# Interface edits in a minibinder against ribosomal protein L22

The target is 50S ribosomal protein L22 from the Microgenomates group: MKISAKASFIPVSPRKLRLITDAVKNLSIDMAIAQLKLLPKAAGSIILKVIQQAVANAKNNFKLSPADLKIESLVIGEGPRSKRSDRHAHGSRFGGGVRHKRTAHVILQLSTKNGTKS

The starting design is an 87-residue minibinder: MKLIEKIDKILENEFPILKPRIRKGVDEDGNPVYLLRNLKFVFYPDGKLRVIDSNGTEAEMEEDEAEEAVLKIFKNIREKVLEELSQ

Predicted structure:
Amino acid sequence: MKISAKASFIPVSPRKLRLITDAVKNLSIDMAIAQLKLLPKAAGSIILKVIQQAVANAKNNFKLSPADLKIESLVIGEGPRSKRSDRHAHGSRFGGGVRHKRTAHVILQLSTKNGTKS
Amino acid sequence: MKLIEKIDKILENEFPILKPRIRKGVDEDGNPVYLLRNLKFVFYPDGKLRVIDSNGTEAEMEEDEAEEAVLKIFKNIREKVLEELSQ
Repeated sequence: MKISAKASFIPVSPRKLRLITDAVKNLSIDMAIAQLKLLPKAAGSIILKVIQQAVANAKNNFKLSPADLKIESLVIGEGPRSKRSDRHAHGSRFGGGVRHKRTAHVILQLSTKNGTKS
Repeated sequence: MKLIEKIDKILENEFPILKPRIRKGVDEDGNPVYLLRNLKFVFYPDGKLRVIDSNGTEAEMEEDEAEEAVLKIFKNIREKVLEELSQ
């Protein structure tokens, strides 16, 4: 069984998020949560929330405990490029140029340990 | 027997209280879909089952896991329904 959870349109650069996900993606769920709680940054909190949401949904919907689950993948996708920071004054509000707002998607897959541990 | 036919028998025999609460349909690819409370069950021709909750969390499982997983889900939902009716 694979359980997927996603957080979309995160206003944090994909590279910053990947530094964190690369550090925790190979850990057990309990260890990943513990490490992320020690990070004082918003990017860590976002990833923590996605993991906790997936674990809670696995427990509530499928009666799976965190001990039965492992991180199958934890991937950062680049979100849609958007420059719509202000819709009212496109030409009159430009002081020096258009800035692209970087967004990211956090994509988590958990799997049951049953099929991968023998 | 197909997974969806096994699930229909389980509903009838063990979970009659859930049977009228299920809405049936098909997705855009023609796969049968059951809706039950906040969950959508998608039944694939190869026996895979996908369960999607209203928050977008998805579980995908192979045929050999699917029947047991659905039994666990139905037991949990029946408990919630019975608690609501006891109010």

The site comprises the target's N-terminal strand, a neighboring helix and the loop after that helix. Glu58 and Glu60, in the binder's fifth strand, form backbone hydrogen bonds with target Ser4 and Lys2. Binder Val51, Ala59 and Ile73 gather around Phe62 of the target helix, while binder Asp53 hydrogen-bonds to target Asn57 and Asn61. All structures here are computer models, and all effects on binding are predicted from them rather than measured.

## The paired strand and its flanks

Changing alanine 59 to leucine gives a design predicted to outperform the starting design by a wide margin. Binder Ala59 touches target Met1 and Phe62. Leucine keeps both and also reaches Ile3, so it probably fills a hydrophobic space between the target's strand and helix. Nearby, binder Asp53 settles against target Asn61 and Phe62 and loses its hydrogen bond to target Asn57, while binder Asn55 gains one. This design becomes the running best.

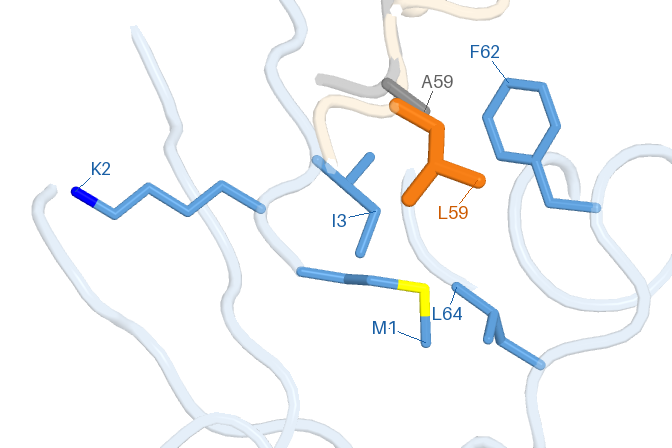
Alanine 59 to leucine, with the old side chain in gray, the new one in orange, and target residues including Met1, Ile3 and Phe62 in blue. Here and below, any dashes link polar atoms that lie close in one sampled model; the description keeps to bonds found in a majority of the models.

With glutamate 60 changed to tyrosine, the binder is expected to hold the target less tightly, and the edit is dropped. The backbone bond to target Lys2 persists, so the contacts do not explain the decline. Glutamate may offer a longer-range attraction to that lysine which neutral tyrosine cannot.

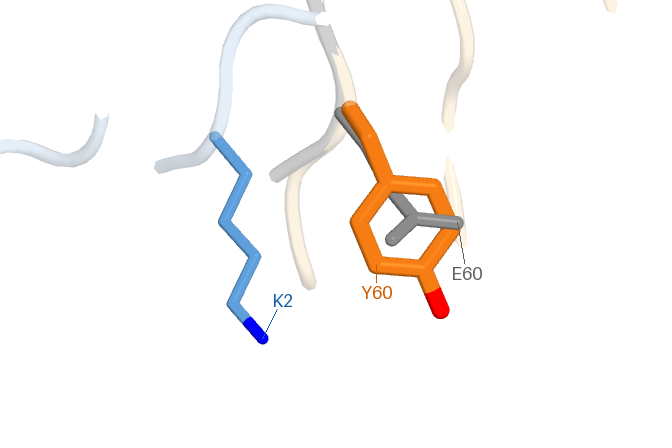
Glutamate 60 to tyrosine, beside target Lys2.

Combining glutamate 58 to aspartate with glutamate 60 to serine is predicted to be unfavorable for binding. Both backbone bonds, to target Ser4 and Lys2, remain. Aspartate's poor fit to strand geometry or the loss of charge at position 60 could be responsible, but the edits cannot be separated, and neither is kept.

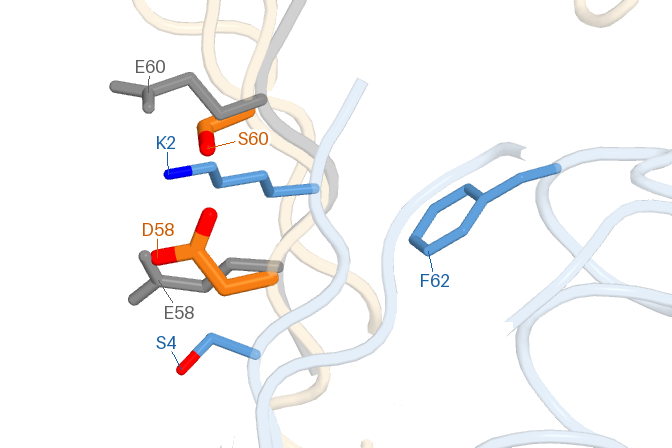
Glutamate 58 to aspartate and glutamate 60 to serine, with target Lys2, Ser4 and Phe62.

A design carrying threonine 57 to valine and asparagine 76 to aspartate outperforms the running best in the prediction. Valine still rests against target Asn57 but lacks the hydroxyl that hydrogen-bonded to it. In the binder's third helix, position 76 trades a hydrogen bond to the backbone of target Asn60 for a salt bridge with target Lys63. Binder Asp53 also regains its bond to Asn57. The new charge pair is a plausible source of the gain, although this design alone cannot show that. Both edits are carried forward.

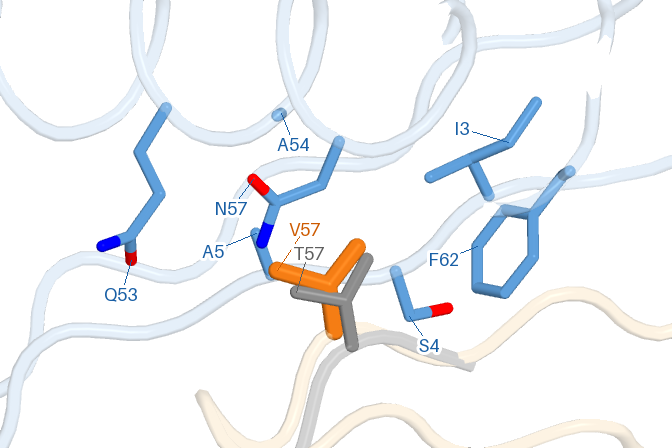
Threonine 57 to valine, near target Gln53, Ala54 and Asn57.

With valine 57 to leucine and glutamate 60 to lysine, modelled binding is far weaker, and both edits are discarded. Leucine extends beyond target Asn57 to Ile3, Ala5, Ala54, Ala58 and Phe62, yet binder Asp53 and Asn55 both lose their hydrogen bonds to Asn57. Binder Lys60 keeps the backbone pairing but puts a positive charge near target Lys2. The disturbed polar bonds, the charge reversal or both may outweigh the added packing.

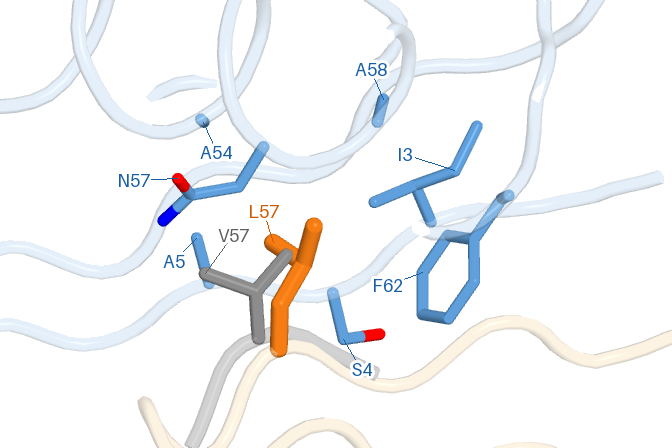
Valine 57 to leucine, among target Ile3, Ala5, Ala54, Asn57, Ala58 and Phe62.

Leucine 59 to glutamate is computed to be strongly unfavorable for binding. Where leucine meets target Met1, Ile3 and Phe62, the glutamate design yields no reliable complex. A carboxylate would probably have to shed water among these nonpolar side chains with little in return. Leu59 stays.

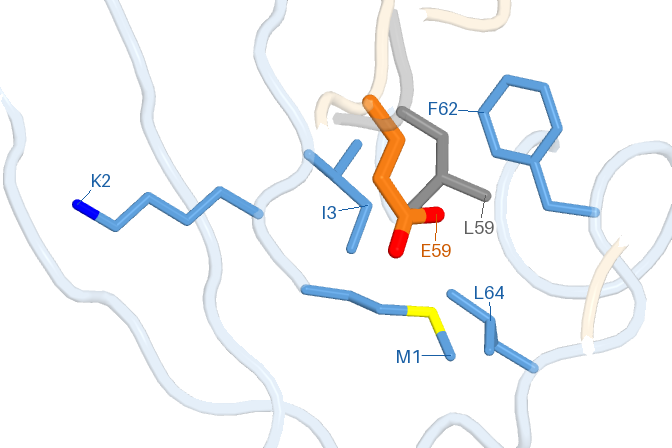
Leucine 59 to glutamate, laid onto the earlier design's pose, with target Met1, Ile3 and Phe62.

Changing leucine 59 to tryptophan leaves the binder far behind the running best in the prediction. Its placement on the target is again uncertain. Hydrophobicity alone seems insufficient: the rigid indole is probably too large for the space that leucine occupies, and the edit is dropped.

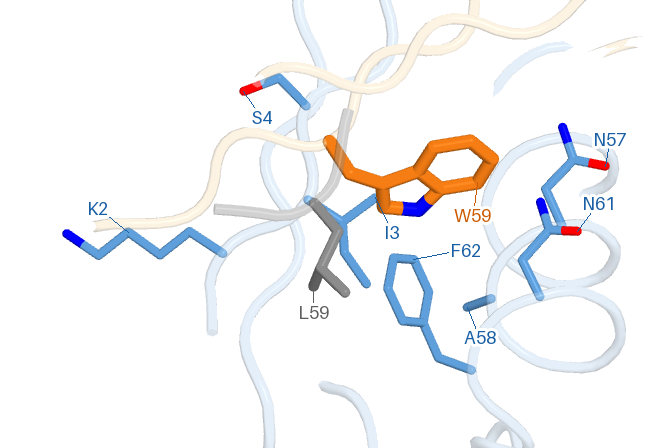
Leucine 59 to tryptophan, with target Ile3, Asn57, Asn61 and Phe62.

With glutamate 58 to serine and aspartate 76 to isoleucine, the binder is predicted to bind much less tightly. Serine preserves the backbone bond to target Ser4. Isoleucine still lies against target Lys63 but cannot form the salt bridge, and binder Asp53 loses touch with target Phe62. The result fits a useful charge pair at position 76, though the serine may share the cost. Neither edit is kept.

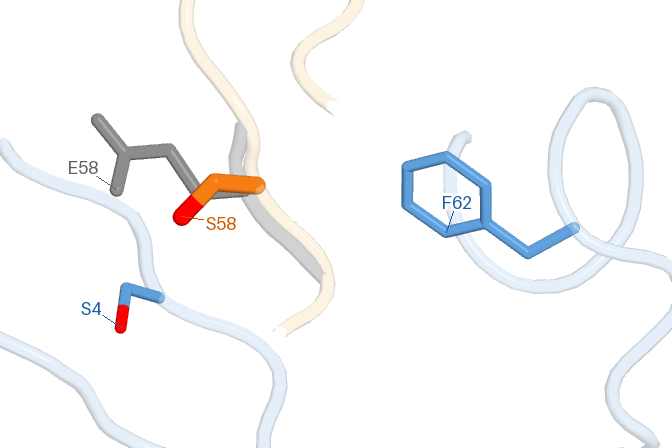
Glutamate 58 to serine, with target Ser4 and Phe62.

## Across the binder's sheet

Leucine 39 to valine is predicted to be highly unfavorable for binding. From the binder's third strand, Leu39 reaches Asn61 on the target helix, whereas the shorter valine makes no consistent contact with the target. Leucine may help shelter the polar bonds around that asparagine or support the binder's own fold, and it is retained.

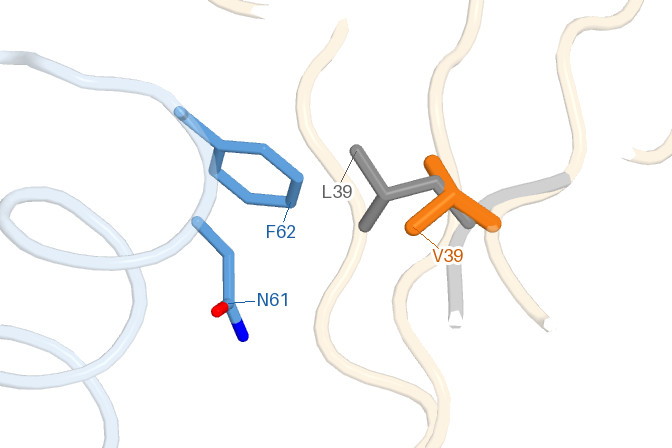
Leucine 39 to valine, with target Asn61 and Phe62.

The design with glutamate 58 changed to tyrosine is computed to underperform the running best and is set aside. Tyrosine keeps the backbone bond to target Ser4 and adds packing against that residue, while binder Leu59 gains contact with target Leu64. These additions do not account for the decline, and they show that more contact need not make a better design.

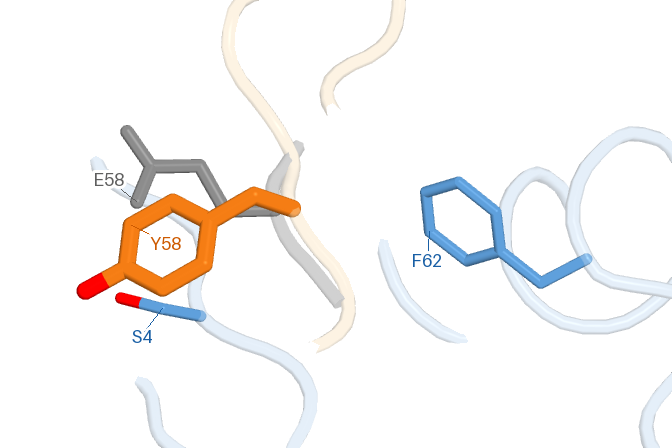
Glutamate 58 to tyrosine, with target Ser4 and Phe62.

With glutamate 60 to asparagine and glutamate 65 to aspartate, expected binding is far weaker. In the running best, Glu60 pairs with target Lys2, and Glu65, in the third helix, lies against target Met1 and hydrogen-bonds to its backbone. The edited binder cannot be placed with confidence. Asparagine removes a charge and is less suited to a strand, and aspartate may be too short to reach Met1. Either could matter, and both glutamates stay.

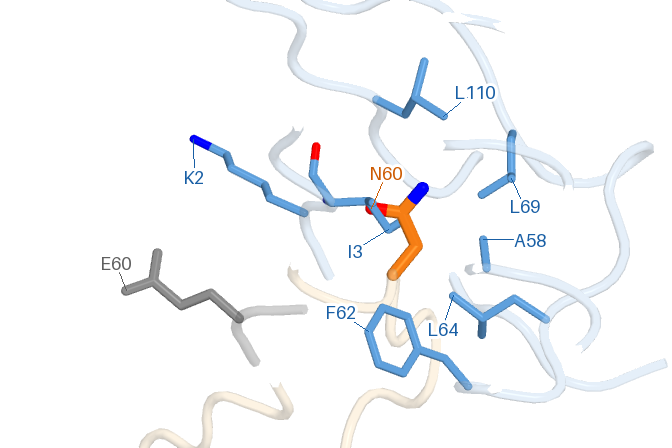
Glutamate 60 to asparagine, laid onto the earlier design's pose, with target Lys2, Ile3 and Phe62.

## The face of the target helix

Aspartate 53 to glutamine is strongly unfavorable for predicted binding. Asp53, in the binder's fourth strand, hydrogen-bonds to target Asn57 and Asn61 and sits against both of them and Phe62. Glutamine gives no dependable bound arrangement and is not kept. Although it can form hydrogen bonds, it is longer and uncharged, which suggests that polarity alone is not enough here.

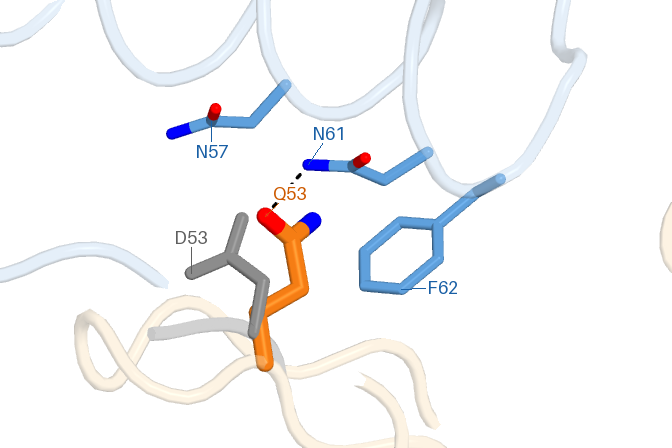
Aspartate 53 to glutamine, with target Asn57, Asn61 and Phe62.

Changing aspartate 53 to methionine gives a design predicted to fall far short of the running best. Methionine touches the same target residues but hydrogen-bonds to neither asparagine. Together with the glutamine result, this points to a need for a short side chain that can accept hydrogen bonds from both amides. Asp53 remains.

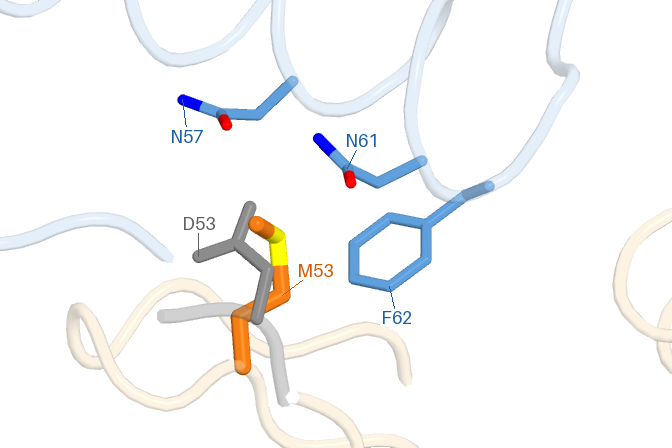
Aspartate 53 to methionine, with target Asn57, Asn61 and Phe62.

With valine 57 returned to threonine, the binder is predicted to bind about as tightly as before. Threonine keeps the contact with target Asn57 and restores a hydrogen bond to it, with no evident benefit. These similarly shaped residues thus appear interchangeable, which implies that Asp76 supplied most of the earlier joint gain. The running best keeps Val57.

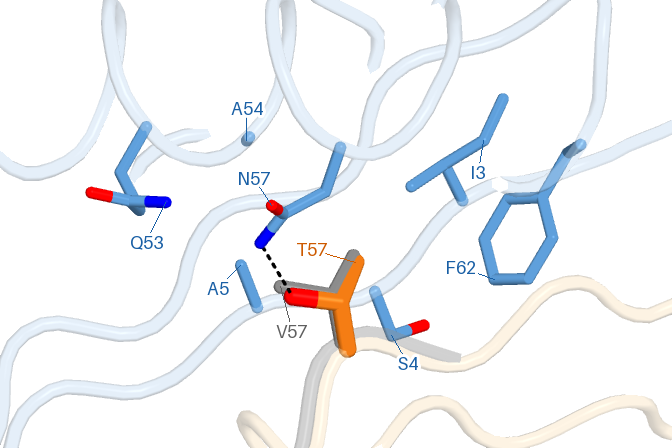
Valine 57 to threonine, near target Gln53, Ala54 and Asn57.

Asparagine 55 to aspartate is computed to be favorable for binding, and this design becomes the running best. The residue, in a binder loop, keeps its hydrogen bond to target Asn57 and gives up contact with target Gln53. No new contact explains the gain, but a charged carboxylate may accept the bond from Asn57 more strongly than a neutral amide does.

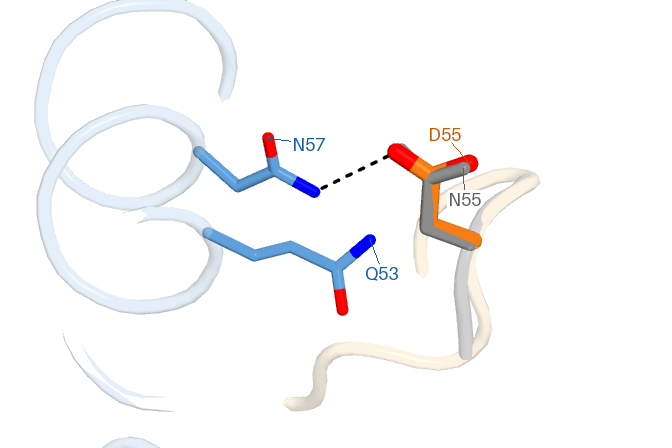
Asparagine 55 to aspartate, with target Gln53 and Asn57.

A design with leucine 39 changed to tyrosine is predicted to underperform the running best by a large margin. Leu39 now only grazes target Asn61 and Phe62, yet the tyrosine design has no trustworthy placement on the target. Since both a smaller and a larger residue do poorly, leucine's shape probably matters, perhaps partly within the binder itself. The edit is dropped.

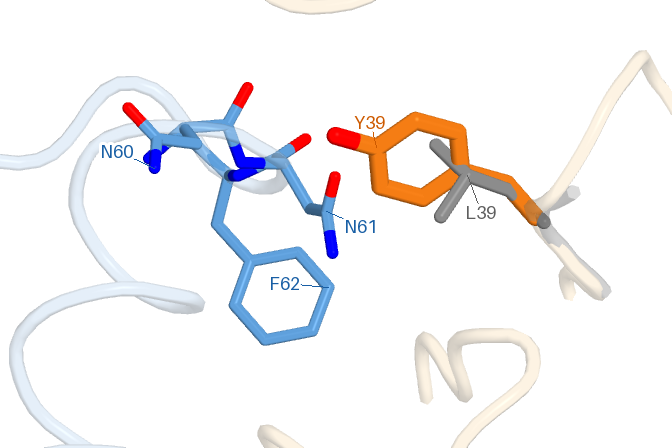
Leucine 39 to tyrosine, laid onto the earlier design's pose, with target Asn60, Asn61 and Phe62.

With glutamate 58 to isoleucine and leucine 59 to alanine, modelled binding is much weaker, and neither edit is kept. The running best uses these positions to pair with target Ser4 and to contact target Met1, Ile3 and Phe62, while the edited design has no well-defined complex. Losing leucine's packing probably contributes. The starting design does form a modelled interface with Ala59, however, so Ile58 may add to the loss.

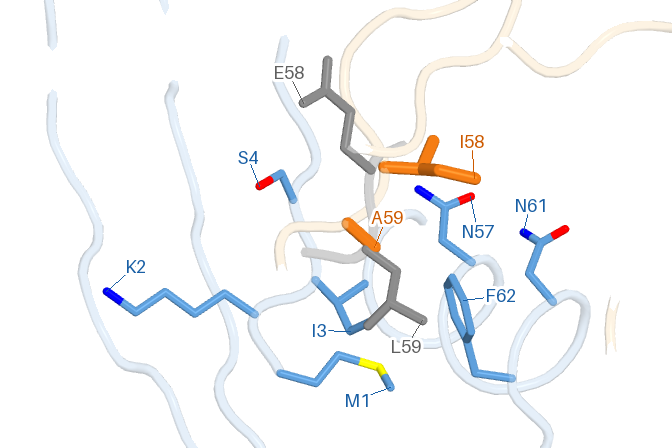
Glutamate 58 to isoleucine and leucine 59 to alanine, with target Met1, Ile3, Ser4 and Phe62.

## The interface as a whole

The best design overall carries alanine 59 to leucine, threonine 57 to valine, asparagine 76 to aspartate and asparagine 55 to aspartate. It is predicted to be far better than the starting design, and its interface is modelled with confidence.

Its sequence is: MKLIEKIDKILENEFPILKPRIRKGVDEDGNPVYLLRNLKFVFYPDGKLRVIDSDGVELEMEEDEAEEAVLKIFKDIREKVLEELSQ

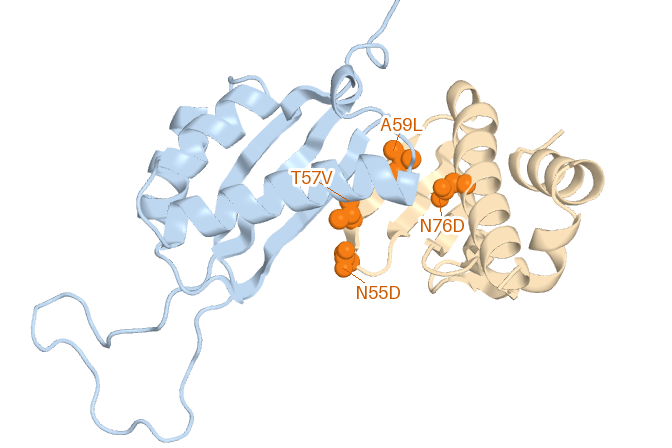
The final complex, with the target in pale blue, the binder in pale orange and the side chains that differ from the start as orange spheres.

The predictions favor a binder that pairs a strand with target Lys2 and Ser4 and places a medium-sized aliphatic residue, Leu59, against target Met1, Ile3 and Phe62. Binder Val51, Met61 and Ile73 complete this nonpolar patch, though none is varied here. Along the target helix, the predictions prefer short acidic side chains: Asp53 for target Asn57 and Asn61, Asp55 for target Asn57, and Asp76 for target Lys63 just beyond the helix. They also favor leucine at binder position 39 and either valine or threonine at 57. No design that replaces a glutamate at 58, 60 or 65 does as well, although much of that evidence, and all of it for 65, comes from paired edits.

The predictions argue against glutamate or a bulky ring at 59, a longer neutral residue at 53, a change of size at 39, and extra packing that comes with the loss of the hydrogen bonds from binder positions 53 and 55 to target Asn57.